The target is phosphoglycolate phosphatase from Actinomycetes: MKPPTCLLLDLDGTLVDSAPGVTASAAEALRTVGAPVPDAPTLRGFVGPPMYDTFRHVVGLDEPAARAALAAYRAAYARGGASAATLYDGIPELLDTLVARGLPMGIATSKVQDQAELMARRFGLDSRLRTVCGVSDEAGRTTKRLVIRECVARLRAGGTDVRRPLMVGDRAYDIESAAAEGIPAVHVRWGYGGPAESAGAVACVAEPAELAQLVDLLHHTETAETEDEHA

The starting nanobody, numbered sequentially along its chain, was: EVQLVESGGGLVQPGRSLTLSCAASGFTYGNYFAGWYRQAPGKQRELVAAILDYVTLEIDSVRGRFTISRDNAKNSIYLQMNSLRPEDTALYYCARAPYSPGYERYKYYWGQGTQVTVSS

A model of the two together, with the target as the first chain:
């Protein structure tokens, strides 16, 4: 695999630990529509993928109930759920390192656009990134696939080399969505996904510093191959 | 002067295992990149597996079968090759370069190679 020309970074479970606010807001949403609230391990599995899809296909709500749950979820999250998030240890250092390497980055998240922007500003992430791309019902951007596609388009429009993007995320949904766009993905093990969710990833990393090491490793492997040319 | 010496190659039947070793001399300390590359007759040399600090990478065709590791006390890197296939037949080289974060121009050192032949 050649070195990436840009990174696409998931937000929840990759840059920020948002599970307390996301799971509390999801539980409130399910109570509001009269649905059973699943146990804590199941609720933690809701972090990452689009919440509407989770309500429809994991919880099994019909379309009107899933839309009502989504509205309740977004309201609860906006009222206080978002404020419970924290950065994972090592993320600021990682981003500073990658900026120093001249590697452009954008966020590609299932979080709604305005909440993603707010969170990026709160943690100072936006000063290190070229773009923050979330879901938008108004733009018809409702899947991670569409978010990834838009993130790449924004990076390209801003002058970024997007020939070899690399997706970075903690859930199988991130890996699968990137693969559907022909983009390789790295699984991060510090987020919410289990070990089996790394299927299809080109590499796994256990802590943020290892992502920078992986980028360096890819440069070394390519440089060593090109030195094959003989004296 | 840096020297790399590979060992552990040989002729094996499909499905068997081999462990390749690469011992370095002339390197005294520090972080380093290390990799295993292979070259089949008539083909270009290709990456097999690489390691930098704790991060490893294996190419798709060997993932789950081959594992790179290192032992800094012995100044050595290893390639554990399991479930060998005829397609794995090649001359295997180790490569090594000093690593310092932020520096981009490294000198790469290569061994002379060890032959692995997988045949019924």

Every structure and binding outcome described here comes from computational prediction, not from measurement.

The first mutant carried L52N in CDR2, where the leucine rested against the target's helical residues Asp216 and Leu217. When the swap was applied, binding was predicted to weaken sharply. The nanobody could no longer be placed reliably, perhaps because a polar amide is a poor partner for that target leucine.

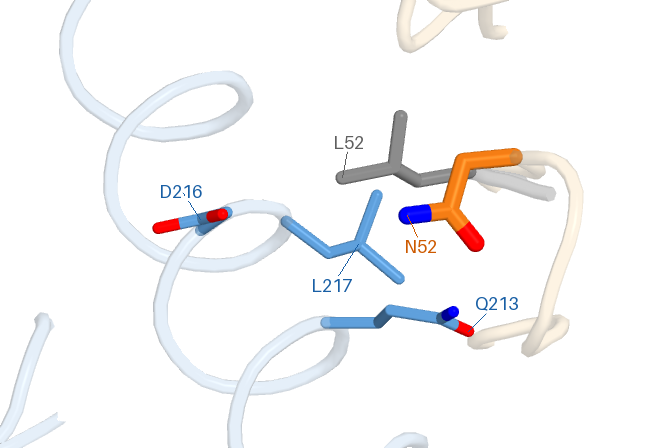
L52N laid onto the earlier pose, with the old side chain gray, the new one orange, and target Gln213, Asp216 and Leu217 blue. These views use one predicted model apiece and draw its polar contacts as dashes; a bond that most other predictions lack is treated as absent in the text.

E104R changed a CDR3 glutamate that had no lasting contact with the target. With it in place, modelled binding was stronger, and this mutant became the working design. Arg104 reached the target's His219, and reversing the charge probably suited a helix rich in acidic residues.

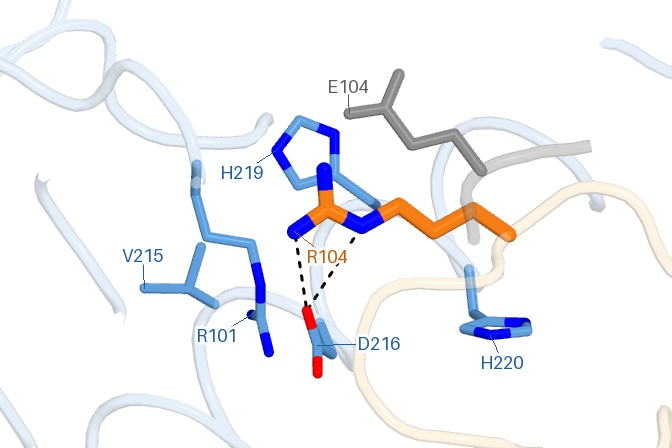
E104R with target Asp216, His219 and His220.

P101D replaced a CDR3 proline that grazed the target's Arg101 and Asp216. The predicted change in binding was a large decrease. The aspartate brushed only the target's Arg101, and although some contacts formed elsewhere, the binder's Arg104 left target His219. Proline's rigidity may have been holding the loop in a useful shape.

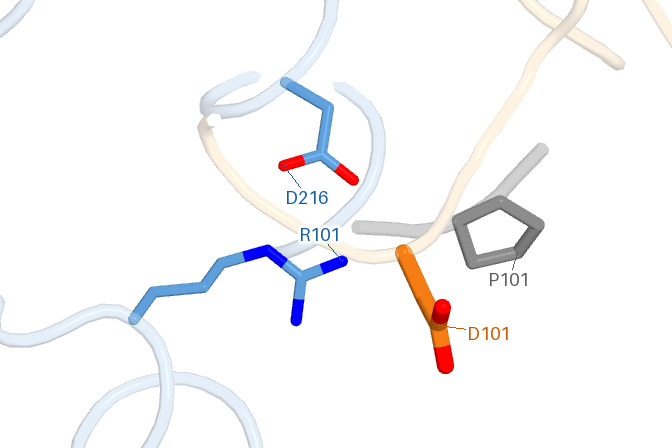
P101D with target Arg101 and Asp216.

Y108R altered a CDR3 tyrosine that hydrogen-bonded to the side chain and backbone of target His220 and lay against that residue, Thr223, Ala224 and Glu227. Once it was made, binding was expected to stay about the same, and the swap was not kept. Arginine retained only the His220 interactions, while the pose shifted and the binder's Tyr37 lost its hold on target Thr221 and Ala224.

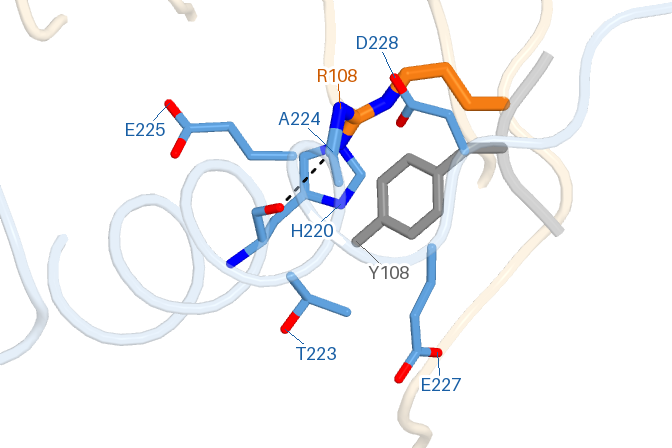
Y108R with target His220, Thr223, Ala224 and Glu227.

E58V+Y108S changed the same tyrosine together with a CDR2 glutamate that skimmed the target's Val202. With both in place, computed binding was far weaker than for the working design. Val58 sat at the fringe of target Met1 and Val202, and Ser108 lost the bonds to target His220, only brushing Ala224 and Glu227. The lost packing may have mattered, but neither swap was tested alone.

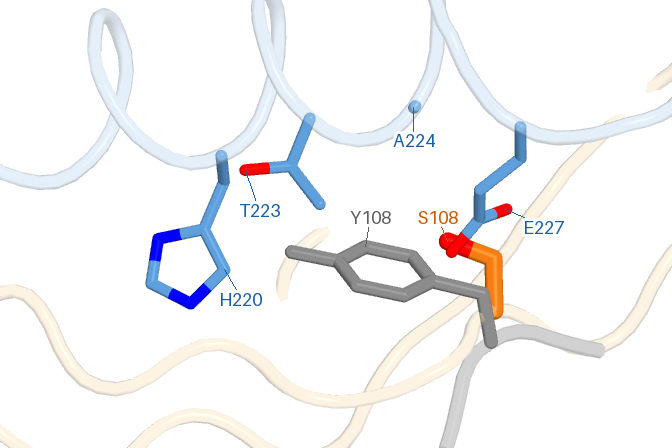
Y108S with target His220, Thr223, Ala224 and Glu227.

Y108F removed just the hydroxyl from the tyrosine bonded to target His220. The predicted effect on binding was negligible, so the working design kept Tyr108. Phenylalanine preserved the packing without the hydrogen bonds, which suggests that those bonds contributed little.

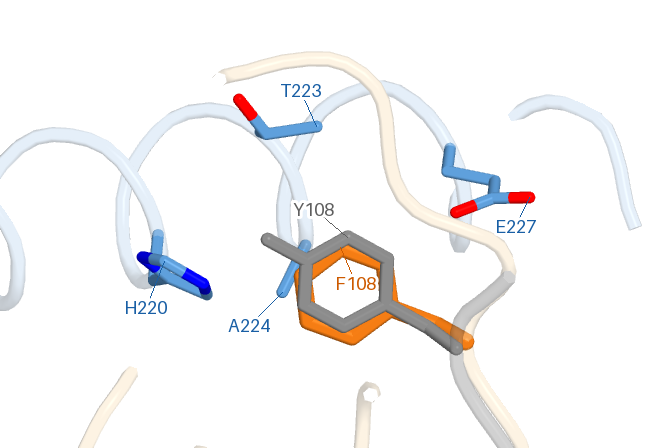
Y108F with target His220, Thr223, Ala224 and Glu227.

F33L+G102Y replaced a CDR1 phenylalanine seated on the target's Leu217, His220 and Thr221, along with a CDR3 glycine lightly touching target Arg101 and Asp216. When the pair was applied, binding was predicted to weaken greatly. No dependable pose emerged. Losing the aromatic face, crowding the loop, or both could have been responsible.

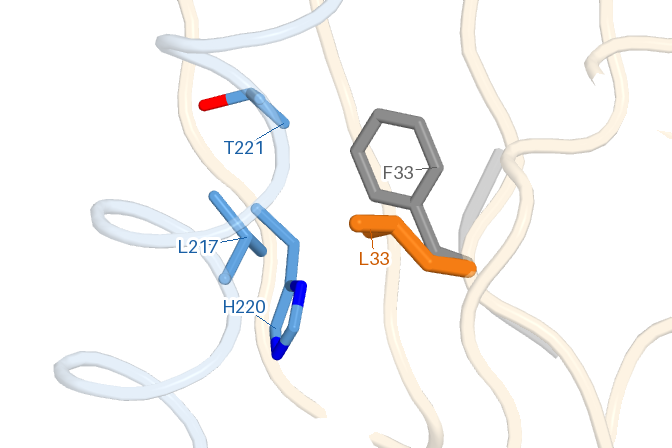
F33L with target Leu217, His220 and Thr221.

G102D+R104D changed that glycine and the arginine lying against target His219. With these swaps present, modelled binding was weaker than for the working design. Neither aspartate made a steady contact. Repulsion from the acidic helix is a plausible cause, though the share of each swap is unknown.

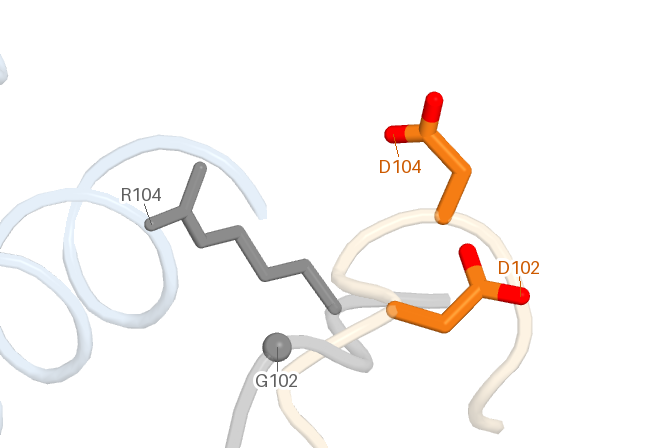
G102D+R104D, with the old binder laid onto the new pose and no target residue near enough to draw.

F33H changed only the phenylalanine over target Leu217, His220 and Thr221. The computed result was a steep fall in binding. The mutant had no convincing placement, and I suspect the smaller, more polar ring covered the target leucine poorly.

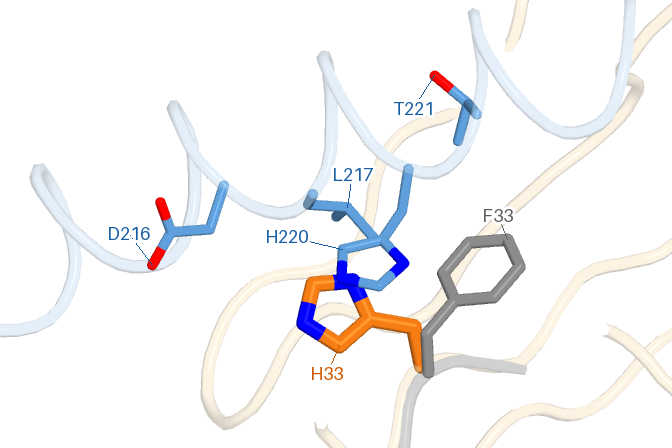
F33H laid onto the earlier pose, with target Leu217, His220 and Thr221.

F33Y added a hydroxyl to the same ring on the same patch. When it was introduced, binding was expected to remain much as before, and Phe33 stayed. Tyr33 touched target His220 and Thr221 but gave up Leu217, which the binder's Leu57 picked up, possibly in compensation.

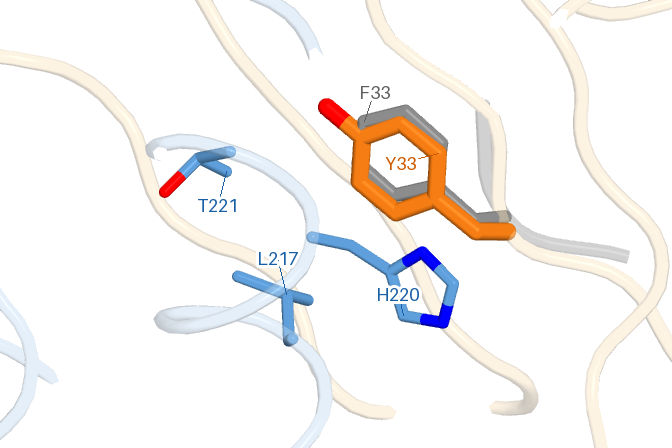
F33Y with target Leu217, His220 and Thr221.

E58Y replaced the CDR2 glutamate at the edge of target Val202. With it in place, predicted binding was stronger, and it joined E104R in the working design. Tyr58 had no persistent partner, and the binder's Leu47 lost its packing against target Glu225, so the contacts do not explain the gain.

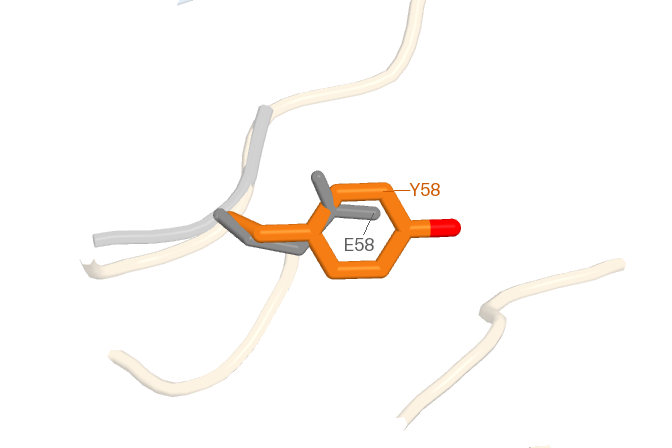
E58Y, with no target residue near enough to draw.

Y99H altered a CDR3 tyrosine that both leaned on and hydrogen-bonded to target Asp216. The modelled change in binding was a decrease. His99 made no steady contact, probably being too short to reach the carboxylate, and several framework contacts with target Ala224 and Glu225 also disappeared.

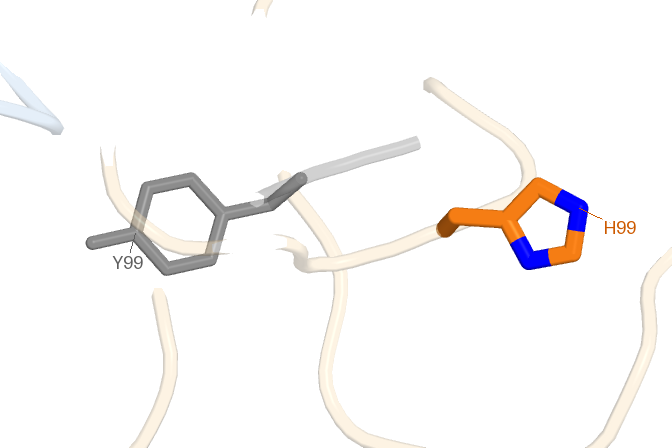
Y99H, with the old binder laid onto the new pose and no target residue near enough to draw.

F33Y was then made in the design carrying Tyr58, where Phe33 still covered target Leu217, His220 and Thr221. When applied here, it was predicted to weaken binding. Tyr33 kept the same partners, leaving no obvious structural reason. A swap tolerated in one background need not be tolerated in another.

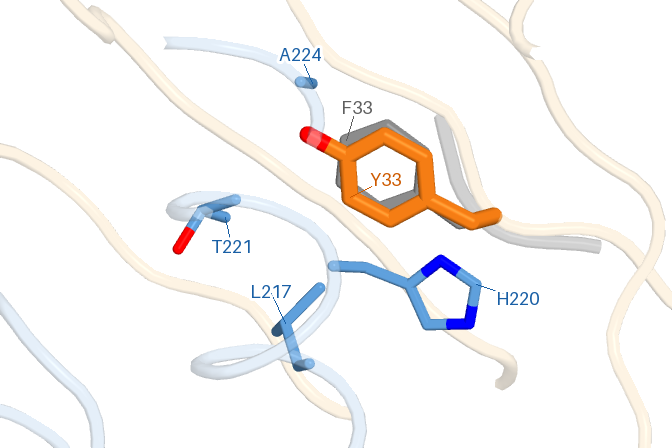
F33Y with target Leu217, His220, Thr221 and Ala224.

P101R returned to the proline bordering target Arg101 and Asp216. With arginine there, computed binding was far weaker than for the working design, and the complex could not be modelled with confidence. Since opposite charges both fared badly, loss of the compact, constraining proline is a likelier cause than the sign of the charge.

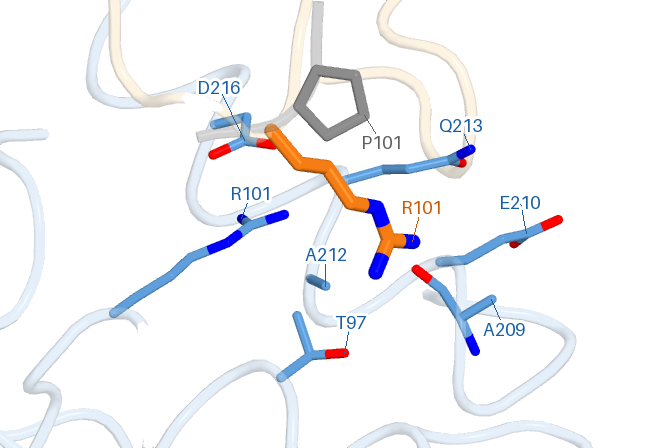
P101R laid onto the earlier pose, with target Arg101, Gln213 and Asp216.

R105S shortened a CDR3 arginine that had no regular partner on the target. Predicted binding showed essentially no change, and the swap was not carried forward. Ser105 only grazed target His220, consistent with a peripheral position.

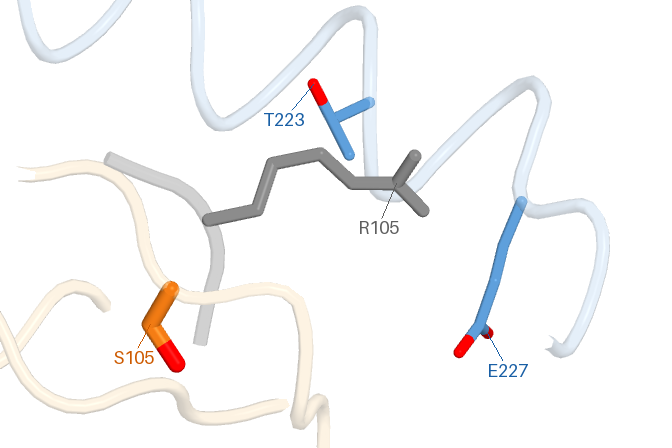
R105S with target Thr223 and Glu227.

D53G+Y108V replaced a CDR2 aspartate hydrogen-bonded to target Gln213, and the tyrosine that bonded to target His220 and lay along Thr223, Ala224 and Glu227. When both were applied, binding was predicted to strengthen, making this the working design. Gly53 had no stable contact, Val108 just brushed target His220 and Ala224, and the binder's Phe33 traded target Thr221 for Asp216. Smaller residues may have let the nanobody settle differently, but the contacts offer no clear explanation, and neither swap can be credited alone.

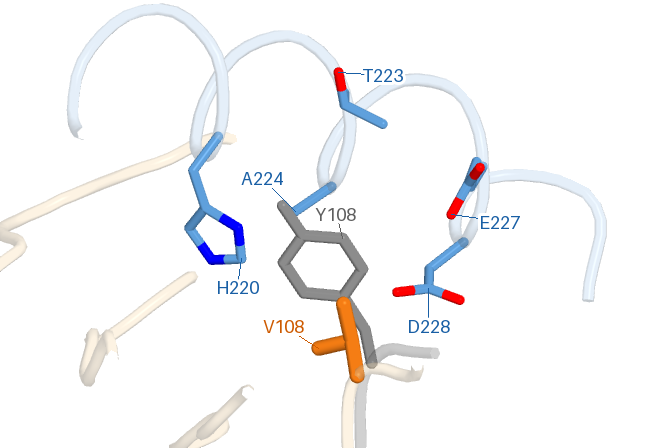
Y108V with target His220, Thr223, Ala224 and Glu227.

A50W enlarged a CDR2 alanine tucked against target Leu217. With it in place, modelled binding was far weaker than for the working design. Trp50 spread across target Leu217, His220 and Thr221, but the binder's Tyr37 came off target Ala224 and Glu225, and its Leu47 lost a backbone hydrogen bond to that glutamate. The indole probably wedged the framework away from the helix.

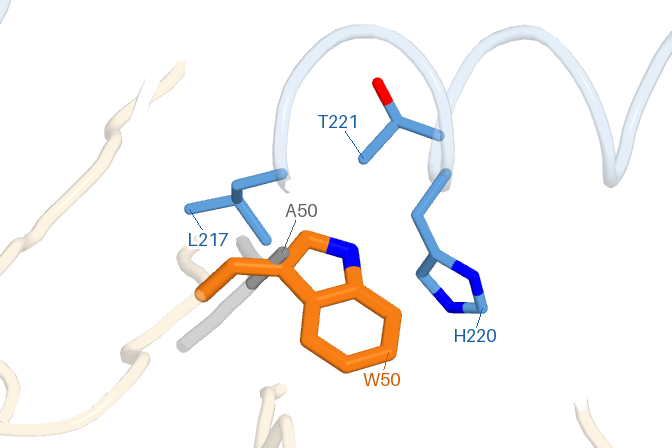
A50W with target Leu217, His220 and Thr221.

The best design overall carried D53G+E58Y+E104R+Y108V, had a confidently modelled interface, and was predicted to bind far better than the start. Its sequence was: EVQLVESGGGLVQPGRSLTLSCAASGFTYGNYFAGWYRQAPGKQRELVAAILGYVTLYIDSVRGRFTISRDNAKNSIYLQMNSLRPEDTALYYCARAPYSPGYRRYKVYWGQGTQVTVSS

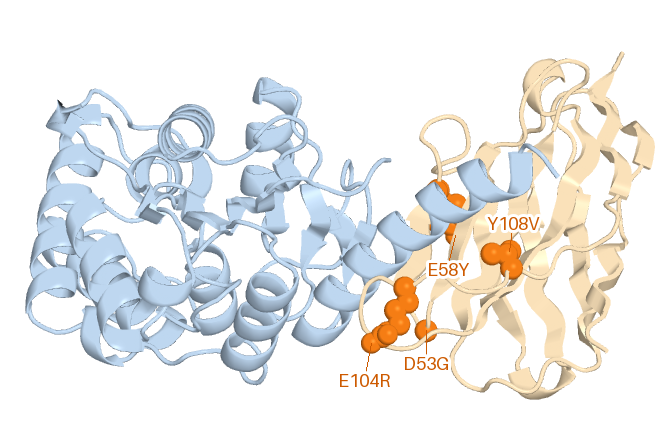
The whole final complex, with the target pale blue, the binder pale orange, and side chains that differ from the start as orange spheres.

Taken together, the predictions favor a binder that lays a close-fitting hydrophobic surface along the target's helical stretch from Glu210 to Glu229, centred on Leu217. In the best design, the binder's Phe33, Ala50, Leu52 and Leu57 surrounded that leucine, while Val55 met target Glu210 and Leu214. The preferred side chains were phenylalanine at 33, something small at 50 and a hydrophobic one at 52. The framework's Tyr37 and Leu47, never varied, extended the interface across target Thr221, Ala224 and Glu225.

In CDR3, the predictions favor keeping Tyr99 and Gly102, whose side chain and backbone, respectively, hydrogen-bonded to target Asp216, with Pro101 between them. They also favor the binder's Arg104, Tyr58 and the Gly53 and Val108 pair, although none was among the firm contacts of the final model. They weigh against small polar replacements facing target Leu217, bulk at binder position 50, either charge in place of Pro101, and paired aspartates at 102 and 104.